This site on ribonuclease H from Rhodopirellula baltica poses a mixed chemical problem. A cluster of carboxylates lies beside a loop of exposed backbone groups, while another part of the surface presents aromatic rings among lysines and an arginine. One small protein, here a three-helix minibinder of 66 residues, has to meet these very different surfaces at once. Nothing described here has been made or tested; all structures and binding effects are predictions.

Target sequence: MTDSKTEAAFKPVELYTDGACSGNPGPGGWAFVLRCPRTLKEIQRSGGQPHTTNNQMELMAVIRGLEALKEPCAVDLYSDSKYVGQGMSSWMAGWKSRGWKRKDGSKLVPVKNVELWQELDQQMQAHRVTYHHVKGHAGHTENELCDKLAVAAYQQYL

Starting binder: MISPEERERLEAIVSALEDEVKARMEKGKPLPDYSPEIKILYALLDKTTDPAYRAILKRAIRAQEQ

Folding the sequences together gives this model.
């Protein structure tokens, strides 16, 4: 039963995320919705920071959503951030093999937002995360809610 | 509110931008300095409450914040 228990320990969850920011840098917020597809129970959280960027908040939303999981999960992540999706599915392997550096022409430069990417990498080792691109917010009520929550979360820093 | 036709056109423009950035990153090529574009996009974002337009603007910002 160990293999069956390992598969059962990967509980299916849906994670919807969005980030928002008022400048680069500037006040920004993140939000997520976690949902159990079987029971439809949800957890919604958000938070803000006074000096951040849109991409940092997109990464933070995913990191905080995954951190909220209390056991290994099979996570379907819904985001309209291709930055997050391409990093997770394409860029991170090369970054990790080069000590978290990327080519920039003839140079190797540090990866931007490296600490956040490293936090995300750690979460992805604990959970099985599948990225699904949300094209705009059409028909994606949860991502629209996350945008509103993220904007509300940074108002305190304006 | 942007029309469905305007949304489709803008989404295509942003998708092409995202693809160009992805290709440059994968090939190790230099990225342009998008600071002027990012500043304009944040100004537009601040002036709209349309969720579809906000989503498009945020995608463009994210692609260019590399």
């Amino acid at each position: 039963m160990t293999d069956s228990k390992t598969e059962a320990a990967f509980k299916p969850v849906e994670l919807y995320t969005d980030g928002a920011c008022s400048g680069n840098p500037g006040p920004g917020g993140w939000a997520f919705v976690l949902r159990c597809p079987r029971t439809l129970k949800e957890i919604q959280r958000s938070g803000g920071q006074p000096h951040t960027t849109n991409n940092q908040m997109e990464l933070m939303a995913v990191i905080r959503g995954l951190e909220a999981l209390k056991e290994p999960c099979a996570v379907d992540l819904y985001s309209d951030s291709k930055y997050v999706g391409q990093g997770m599915s394409s860029w991170m392997a090369g970054w990790k093999s080069r000590g978290w550096k990327r080519k920039d022409g003839s140079k190797l430069v540090p990866v931007k937002n490296v600490e956040l990417w490293q936090e995300l990498d750690q979460q992805m080792q604990a959970h099985r995360v599948t990225y699904h691109h949300v094209k705009g917010h059409a028909g994606h009520t949860e991502n629209e809610l996350c945008d509103k929550l993220a904007v509300a979360a940074y108002q305190q820093y304006l | 509110m942007i029309s469905p036709e305007e949304r489709e056109r803008l989404e295509a423009i942003v998708s092409a931008l995202e693809d160009e950035v992805k290709a440059r990153m994968e090939k190790g090529k230099p990225l342009p300095d998008y600071s002027p574009e990012i500043k304009i996009l944040y100004a537009l974002l601040d002036k709209t409450t349309d969720p579809a337009y906000r989503a498009i603007l945020k995608r463009a910002i994210r692609a260019q914040e590399q």

In the starting model, the binder's helix 1 lies along the target's Lys82, Gln86 and Trp91, helix 2 meets the loop around Ser22, and helix 3 faces the acidic cluster. Each step alters the best design so far and is compared with it. Only improvements are carried forward.

## Step 1: E26R

The binder's Glu26, in helix 1, only grazes the target's Ser90 and Trp91. In the E26R variant, predicted recognition of the target is far poorer. No reliable complex emerges. The slight original contacts do not explain this, though an arginine may be unwelcome near the target's basic residues.

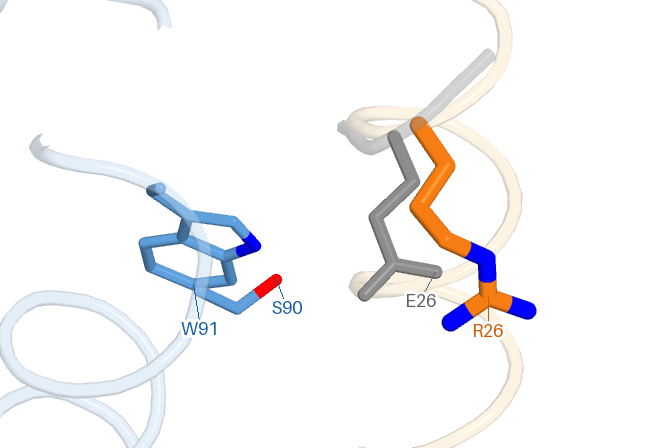
E26R overlaid on the earlier complex near target Ser90 and Trp91, with the old side chain gray, the new one orange and target residues blue. The close-ups each come from a single predicted structure, whose polar contacts are dashed; some don't hold up in repeat predictions, and the text doesn't count them.

## Step 2: Y42E

Tyr42, in binder helix 2, lies along the target's Cys21 to Asn24 and hydrogen-bonds to the Gly23 backbone. For the Y42E variant, predicted binding deteriorates. The binder sits differently, and Glu42 finds no lasting partner. A flexible carboxylate probably cannot cover this loop as a flat ring does.

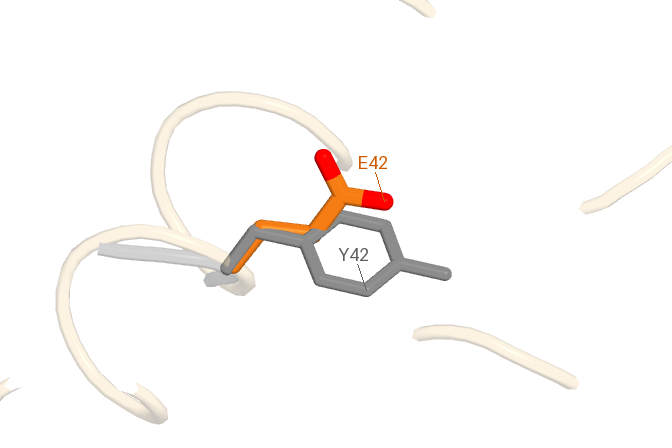
Close-up of Y42E, with the old binder superimposed on the variant.

## Step 3: E26Y

This substitution puts a ring in place of the binder's Glu26, at the fringe of target Ser90 and Trp91. Swapped into the best design so far, E26Y severely impairs modelled binding. The complex cannot be placed with confidence. Since a neutral residue fares as badly as arginine, added bulk or loss of the carboxylate is a likelier cause than positive charge alone.

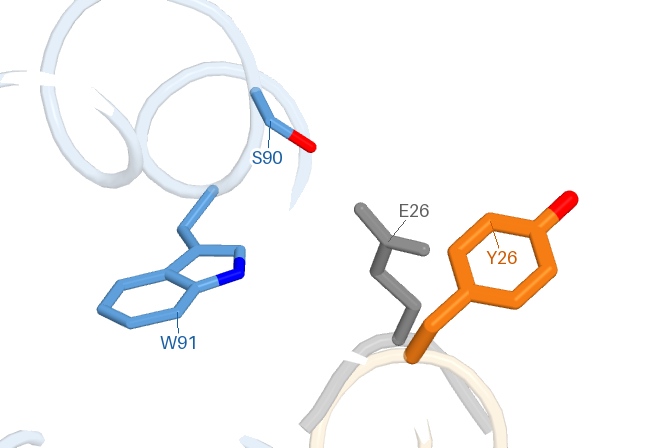
E26Y overlaid on the earlier complex beside target Ser90 and Trp91.

## Step 4: Q66A

The binder's terminal Gln66 rests against target Tyr83 and Trp91, and its backbone hydrogen-bonds to Lys112. In the Q66A variant, predicted recognition is far better, and the substitution is kept. Ala66 retains only the Tyr83 contact, but binder Met25 now reaches target Trp95, and binder Glu65 hydrogen-bonds to target Asn24. Trimming a long polar side chain may let its neighbours settle closer.

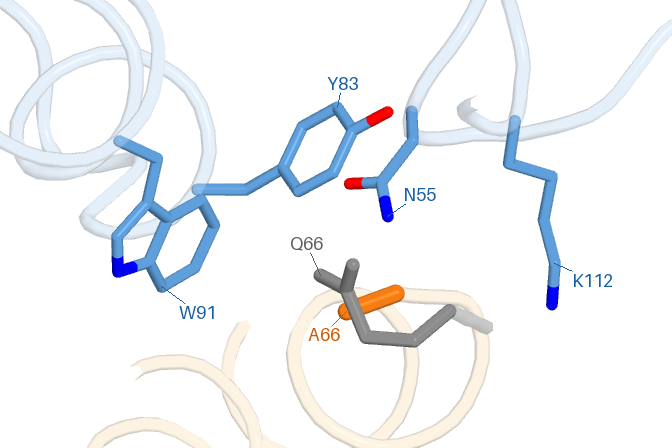
Q66A with target Asn55, Tyr83, Trp91 and Lys112.

## Step 5: D46N

Asp46, in binder helix 2, has no consistent contact with the target. For the D46N variant, computed binding improves, so Asn46 is carried forward. It touches target Ser22 and hydrogen-bonds to its backbone. Elsewhere, binder Glu11 pairs with target Lys135, while binder Pro51 and Ala55 meet target His137 and Gly136, respectively. The amide probably helps by supplying a donor that aspartate lacks and by removing negative charge near an acidic site.

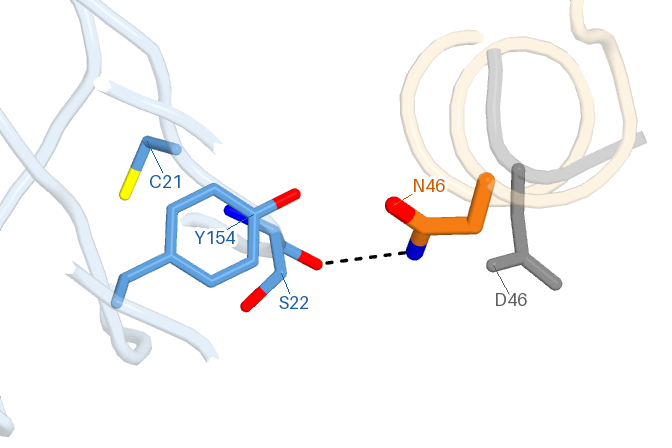
D46N with target Cys21, Ser22 and Tyr154.

## Step 6: R54L

Arg54, in binder helix 3, forms a salt bridge with target Asp147. The R54L substitution is predicted to impair binding severely. The binder shifts to another arrangement, with Leu54 out of regular contact. Leucine cannot pair with a carboxylate, which suggests that the salt bridge helps position this helix.

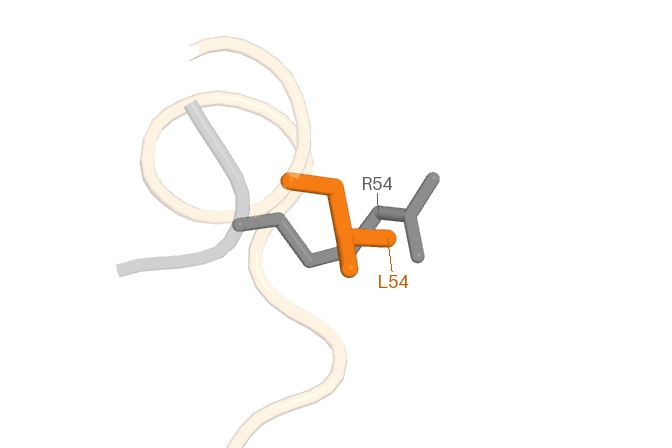
Close-up of R54L, with the old binder superimposed on the variant.

## Step 7: Y42Q

The binder's Tyr42 still covers target Cys21 to Asn24, and now hydrogen-bonds to the target's Asn54 backbone. In the Y42Q variant, modelled recognition is much poorer. The binder docks differently and Gln42 holds no stable contact. Both glutamine and glutamate fall short, so the missing ring seems to matter more than charge.

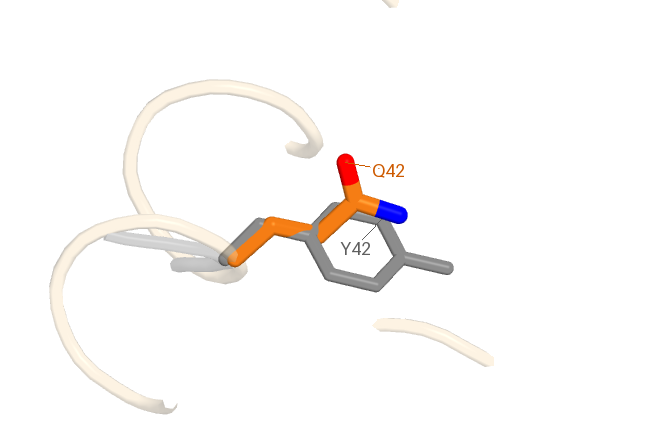
Close-up of Y42Q, with the old binder superimposed on the variant.

## Step 8: E65V

Glu65, at the end of binder helix 3, hydrogen-bonds to target Asn24 and the backbones of Asn54 and Asn55, while its own backbone bonds to target Lys112. For the E65V variant, predicted binding deteriorates sharply. No dependable arrangement is found. Valine's side chain can accept no hydrogen bonds, which probably makes it a poor partner for this polar patch.

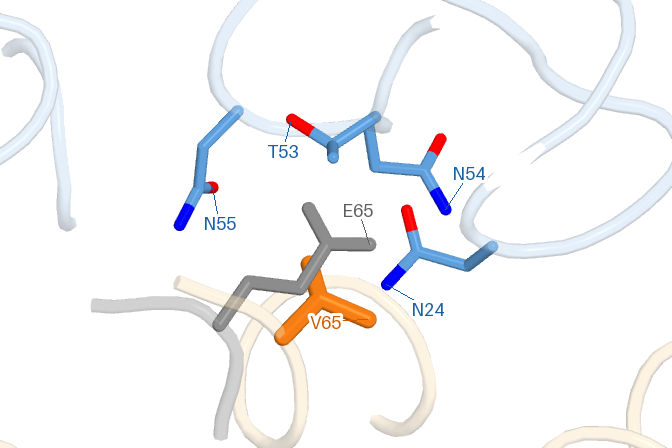
E65V with target Asn24, Thr53, Asn54 and Asn55.

## Step 9: G28A, Y42R and K58H

The binder's loop residue Gly28 makes a backbone hydrogen bond with target Gly105, and Tyr42 covers the target's Ser22 loop. Binder Lys58, in helix 3, pairs with target Asp18 and Asp147 and bonds to the Gly19 backbone. Together, G28A, Y42R and K58H greatly impair predicted binding, leaving no credible complex. A less flexible loop, a lost ring and a shorter, mostly neutral side chain among the acids could each contribute; none can be singled out.

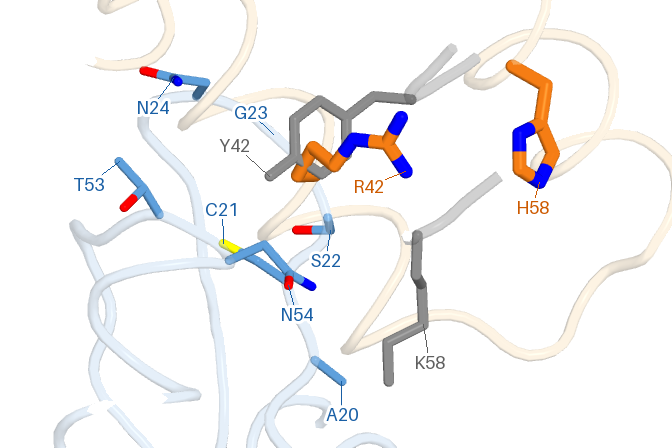
Y42R and K58H overlaid on the earlier complex, near target Ala20 to Asn24, Thr53 and Asn54.

## Step 10: R62K

Arg62, in binder helix 3, forms salt bridges with target Glu58 and Asp80, hydrogen-bonds to the Asp80 backbone, and touches Asn55 and Ser81. In the R62K variant, computed recognition is far poorer. The binder repositions, and Lys62 has no persistent partner. Keeping the charge is apparently not enough, perhaps because lysine's compact ammonium fits differently from a flat guanidinium.

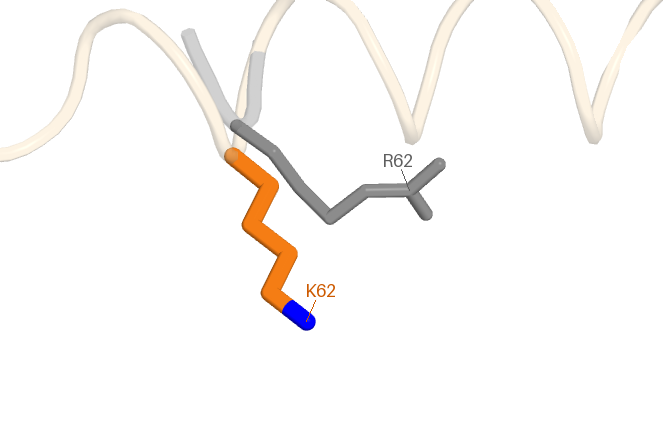
Close-up of R62K, with the old binder superimposed on the variant.

## Step 11: N46I

The binder's Asn46 touches target Ser22 and hydrogen-bonds to its backbone. For the N46I variant, binding is expected to deteriorate greatly. The docking changes, and Ile46 makes no sustained contact. Neither isoleucine nor aspartate has a side-chain donor, supporting the idea that asparagine offers more than neutrality.

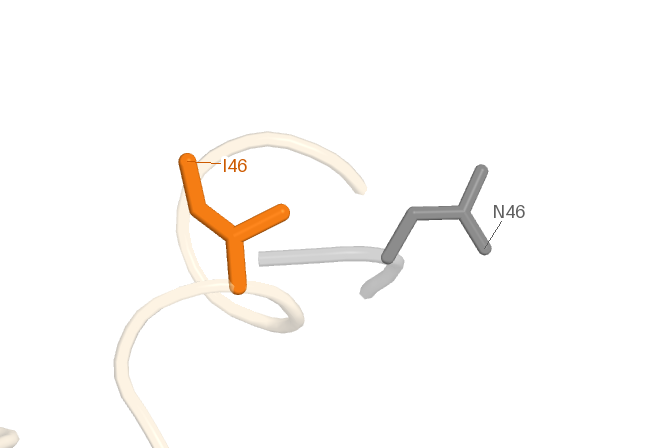
Close-up of N46I, with the old binder superimposed on the variant.

## Step 12: K22Y, M25F and E65D

In binder helix 1, Lys22 touches target Gln86, and Met25 lies against Trp91, Trp95 and Arg102. Binder Glu65 bonds to the target's asparagine patch. Swapped in together, K22Y, M25F and E65D boost predicted binding, and all three are kept.

Tyr22 lies against target Lys82, Tyr83 and Trp91, while Phe25 keeps methionine's partners. Asp65 trades the asparagines for a salt bridge with target Lys112. Binder Glu26 gains a hydrogen bond to target Trp91 and binder Pro51 meets target Glu144, although the binder's Glu11 salt bridge and Tyr42 hydrogen bond lapse. Rings plausibly suit this aromatic, cationic surface, but the gain belongs to the set.

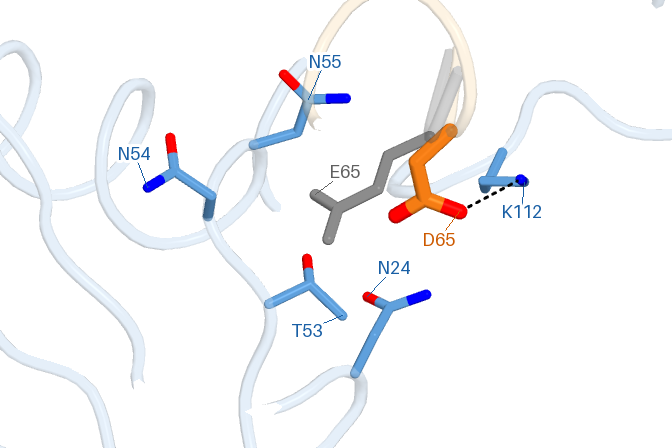
E65D with target Asn24, Thr53, Asn54, Asn55 and Lys112.

## Step 13: D65Q

The binder's Asp65 holds target Lys112 through a salt bridge and a backbone hydrogen bond. In the D65Q variant, predicted recognition is far poorer, and the binder's placement becomes uncertain. Glutamate and aspartate are both accommodated here, whereas glutamine and valine are not, pointing to a need for the carboxylate.

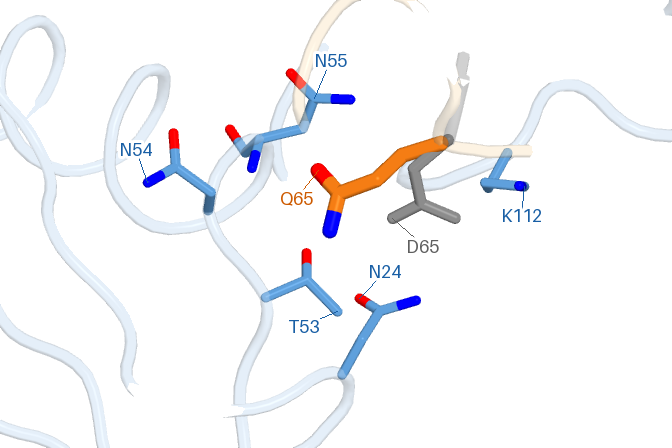
D65Q overlaid on the earlier complex, near target Asn24, Asn54, Asn55 and Lys112.

## Step 14: R62K

This substitution recurs in the updated binder, where Arg62 retains its salt bridges to target Glu58 and Asp80 and also hydrogen-bonds to Asn54. For this R62K variant, modelled binding deteriorates sharply. Lys62 keeps both salt bridges but loses the Ser81 contact and the hydrogen bonds to Asn54 and the Asp80 backbone. Binder Tyr42 gains hydrogen bonds, while Glu26 loses its bond to target Trp91. A charge held in the pocket with fewer hydrogen bonds may be costly.

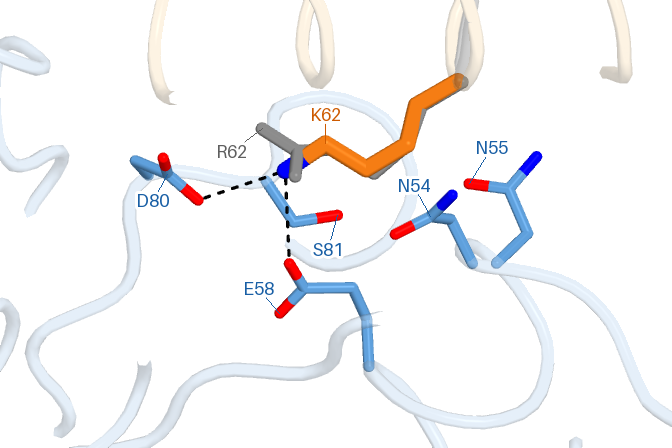
R62K with target Asn54, Asn55, Glu58, Asp80 and Ser81.

## Step 15: Y22F, F25W and R59W

The binder's Tyr22 and Phe25 cover the target surface around Trp91, and Arg59, in helix 3, sits near the like-charged target Lys82. Combined, Y22F, F25W and R59W severely impair computed binding. No trustworthy complex results, despite the removal of a possible repulsion. The tryptophans may crowd the interface, or the tyrosine hydroxyl may matter; the effects cannot be separated.

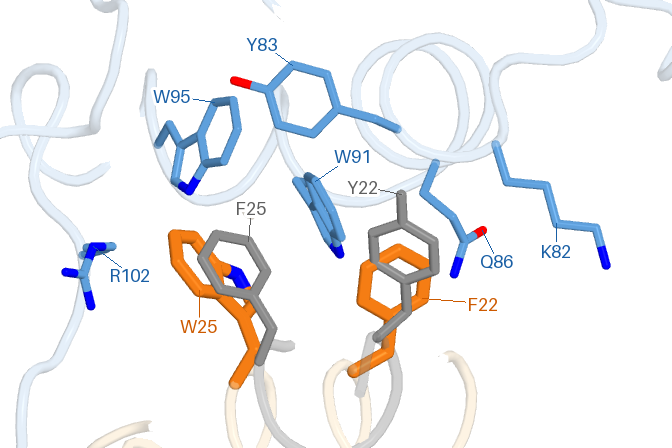
F25W and Y22F with target Lys82, Tyr83, Gln86, Trp91, Trp95 and Arg102.

## Step 16: A66S

The binder's Ala66 touches target Tyr83, and its backbone now hydrogen-bonds to Lys112. In the A66S variant, predicted recognition is essentially intact, and alanine stays. Ser66 keeps the backbone bond but loses the Tyr83 contact. Small size therefore seems more important here than hydrophobicity.

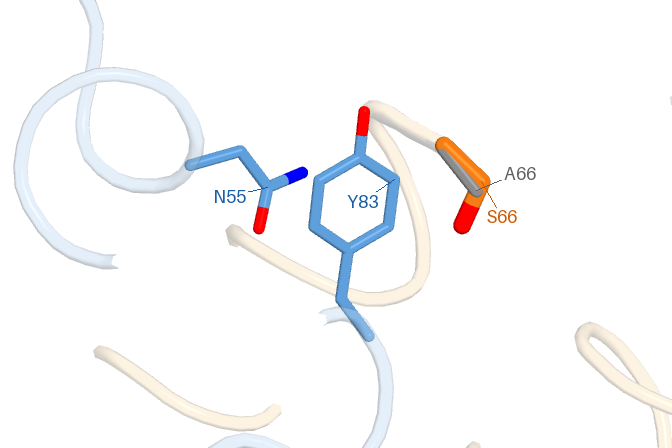
A66S with target Asn55 and Tyr83.

## Step 17: R62S

The binder's Arg62 reaches target Glu58 and Asp80 and bonds to Asn54 and Asn55. For the R62S variant, predicted binding persists about unchanged, and arginine is retained. Ser62 hydrogen-bonds to target Asn55 through both side chain and backbone, with no salt bridges. Positive charge thus appears dispensable here. The contacts do not explain why serine outperforms lysine, but leaving the pocket to water may cost less than filling it imperfectly.

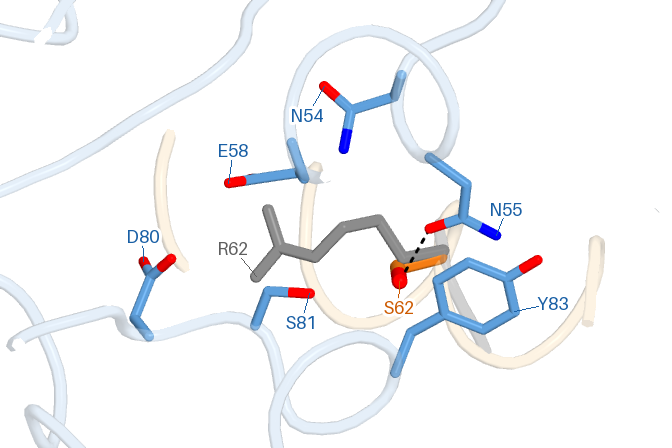
R62S with target Asn54, Asn55, Glu58, Asp80, Ser81 and Tyr83.

## Step 18: F25P

The binder's Phe25 nestles against target Trp91, Trp95 and Arg102. The F25P substitution greatly impairs modelled binding. Pro25 only brushes Trp91, binder Glu26 trades its Trp91 hydrogen bond for a salt bridge with target Arg98, and binder Gly28 and Pro30 release target Gly105. Proline removes a large nonpolar surface and probably distorts helix 1 and the following loop.

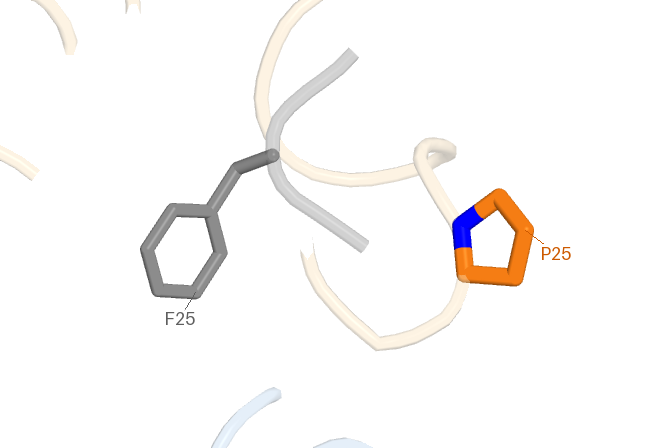
Close-up of F25P, with the old binder superimposed on the variant.

## Step 19: D19N, K27I and P51L

In binder helix 1, Asp19 skims target Lys82 and Lys27 has no regular partner; in helix 3, Pro51 touches target Glu144. With D19N, K27I and P51L, predicted recognition is about the same, and the set is not adopted. Asn19 still skims Lys82, Ile27 brushes target Lys103, and Leu51 adds target Lys148. Binder Arg59 no longer lies close to Lys82. These positions look peripheral, although opposing effects could cancel.

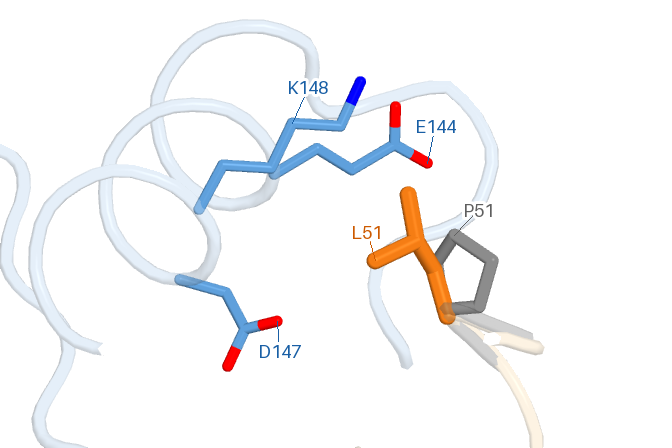
P51L with target Glu144, Asp147 and Lys148.

## What this target wants

The best design is the one from step 12, carrying K22Y, M25F, D46N, E65D and Q66A. It is predicted to bind far better than the starting binder, with a confidently modelled interface.

Final binder: MISPEERERLEAIVSALEDEVYARFEKGKPLPDYSPEIKILYALLNKTTDPAYRAILKRAIRAQDA

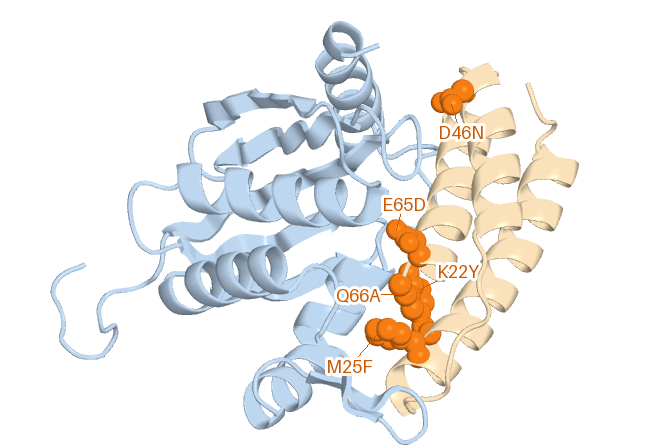
The final complex, with the target pale blue, the binder pale orange and side chains that differ from the start as orange spheres.

Along the target's Ser22 loop, the predictions favor a ring at binder position 42 and a hydrogen-bond donor at 46, supplied by tyrosine and asparagine. Facing the acidic cluster, they favor Arg54 against target Asp147. Binder Lys58 also pairs with target Asp18 and Asp147, though it is never varied alone. Position 62 accepts arginine or serine, and the binder's end does best with a carboxylate at 65 and a small residue at 66.

Around target Trp91, the favored design has Tyr22 and Phe25, whose benefit is seen only together with Asp65. It also keeps Glu26, and Gly28 for its backbone bond to target Gly105.

The predictions argue against proline at binder position 25, arginine or tyrosine at 26, glutamate or glutamine at 42, and aliphatic replacements for the polar residues at 46, 54 and 65. They also disfavor two seemingly mild choices: lysine at 62 and glutamine at 65.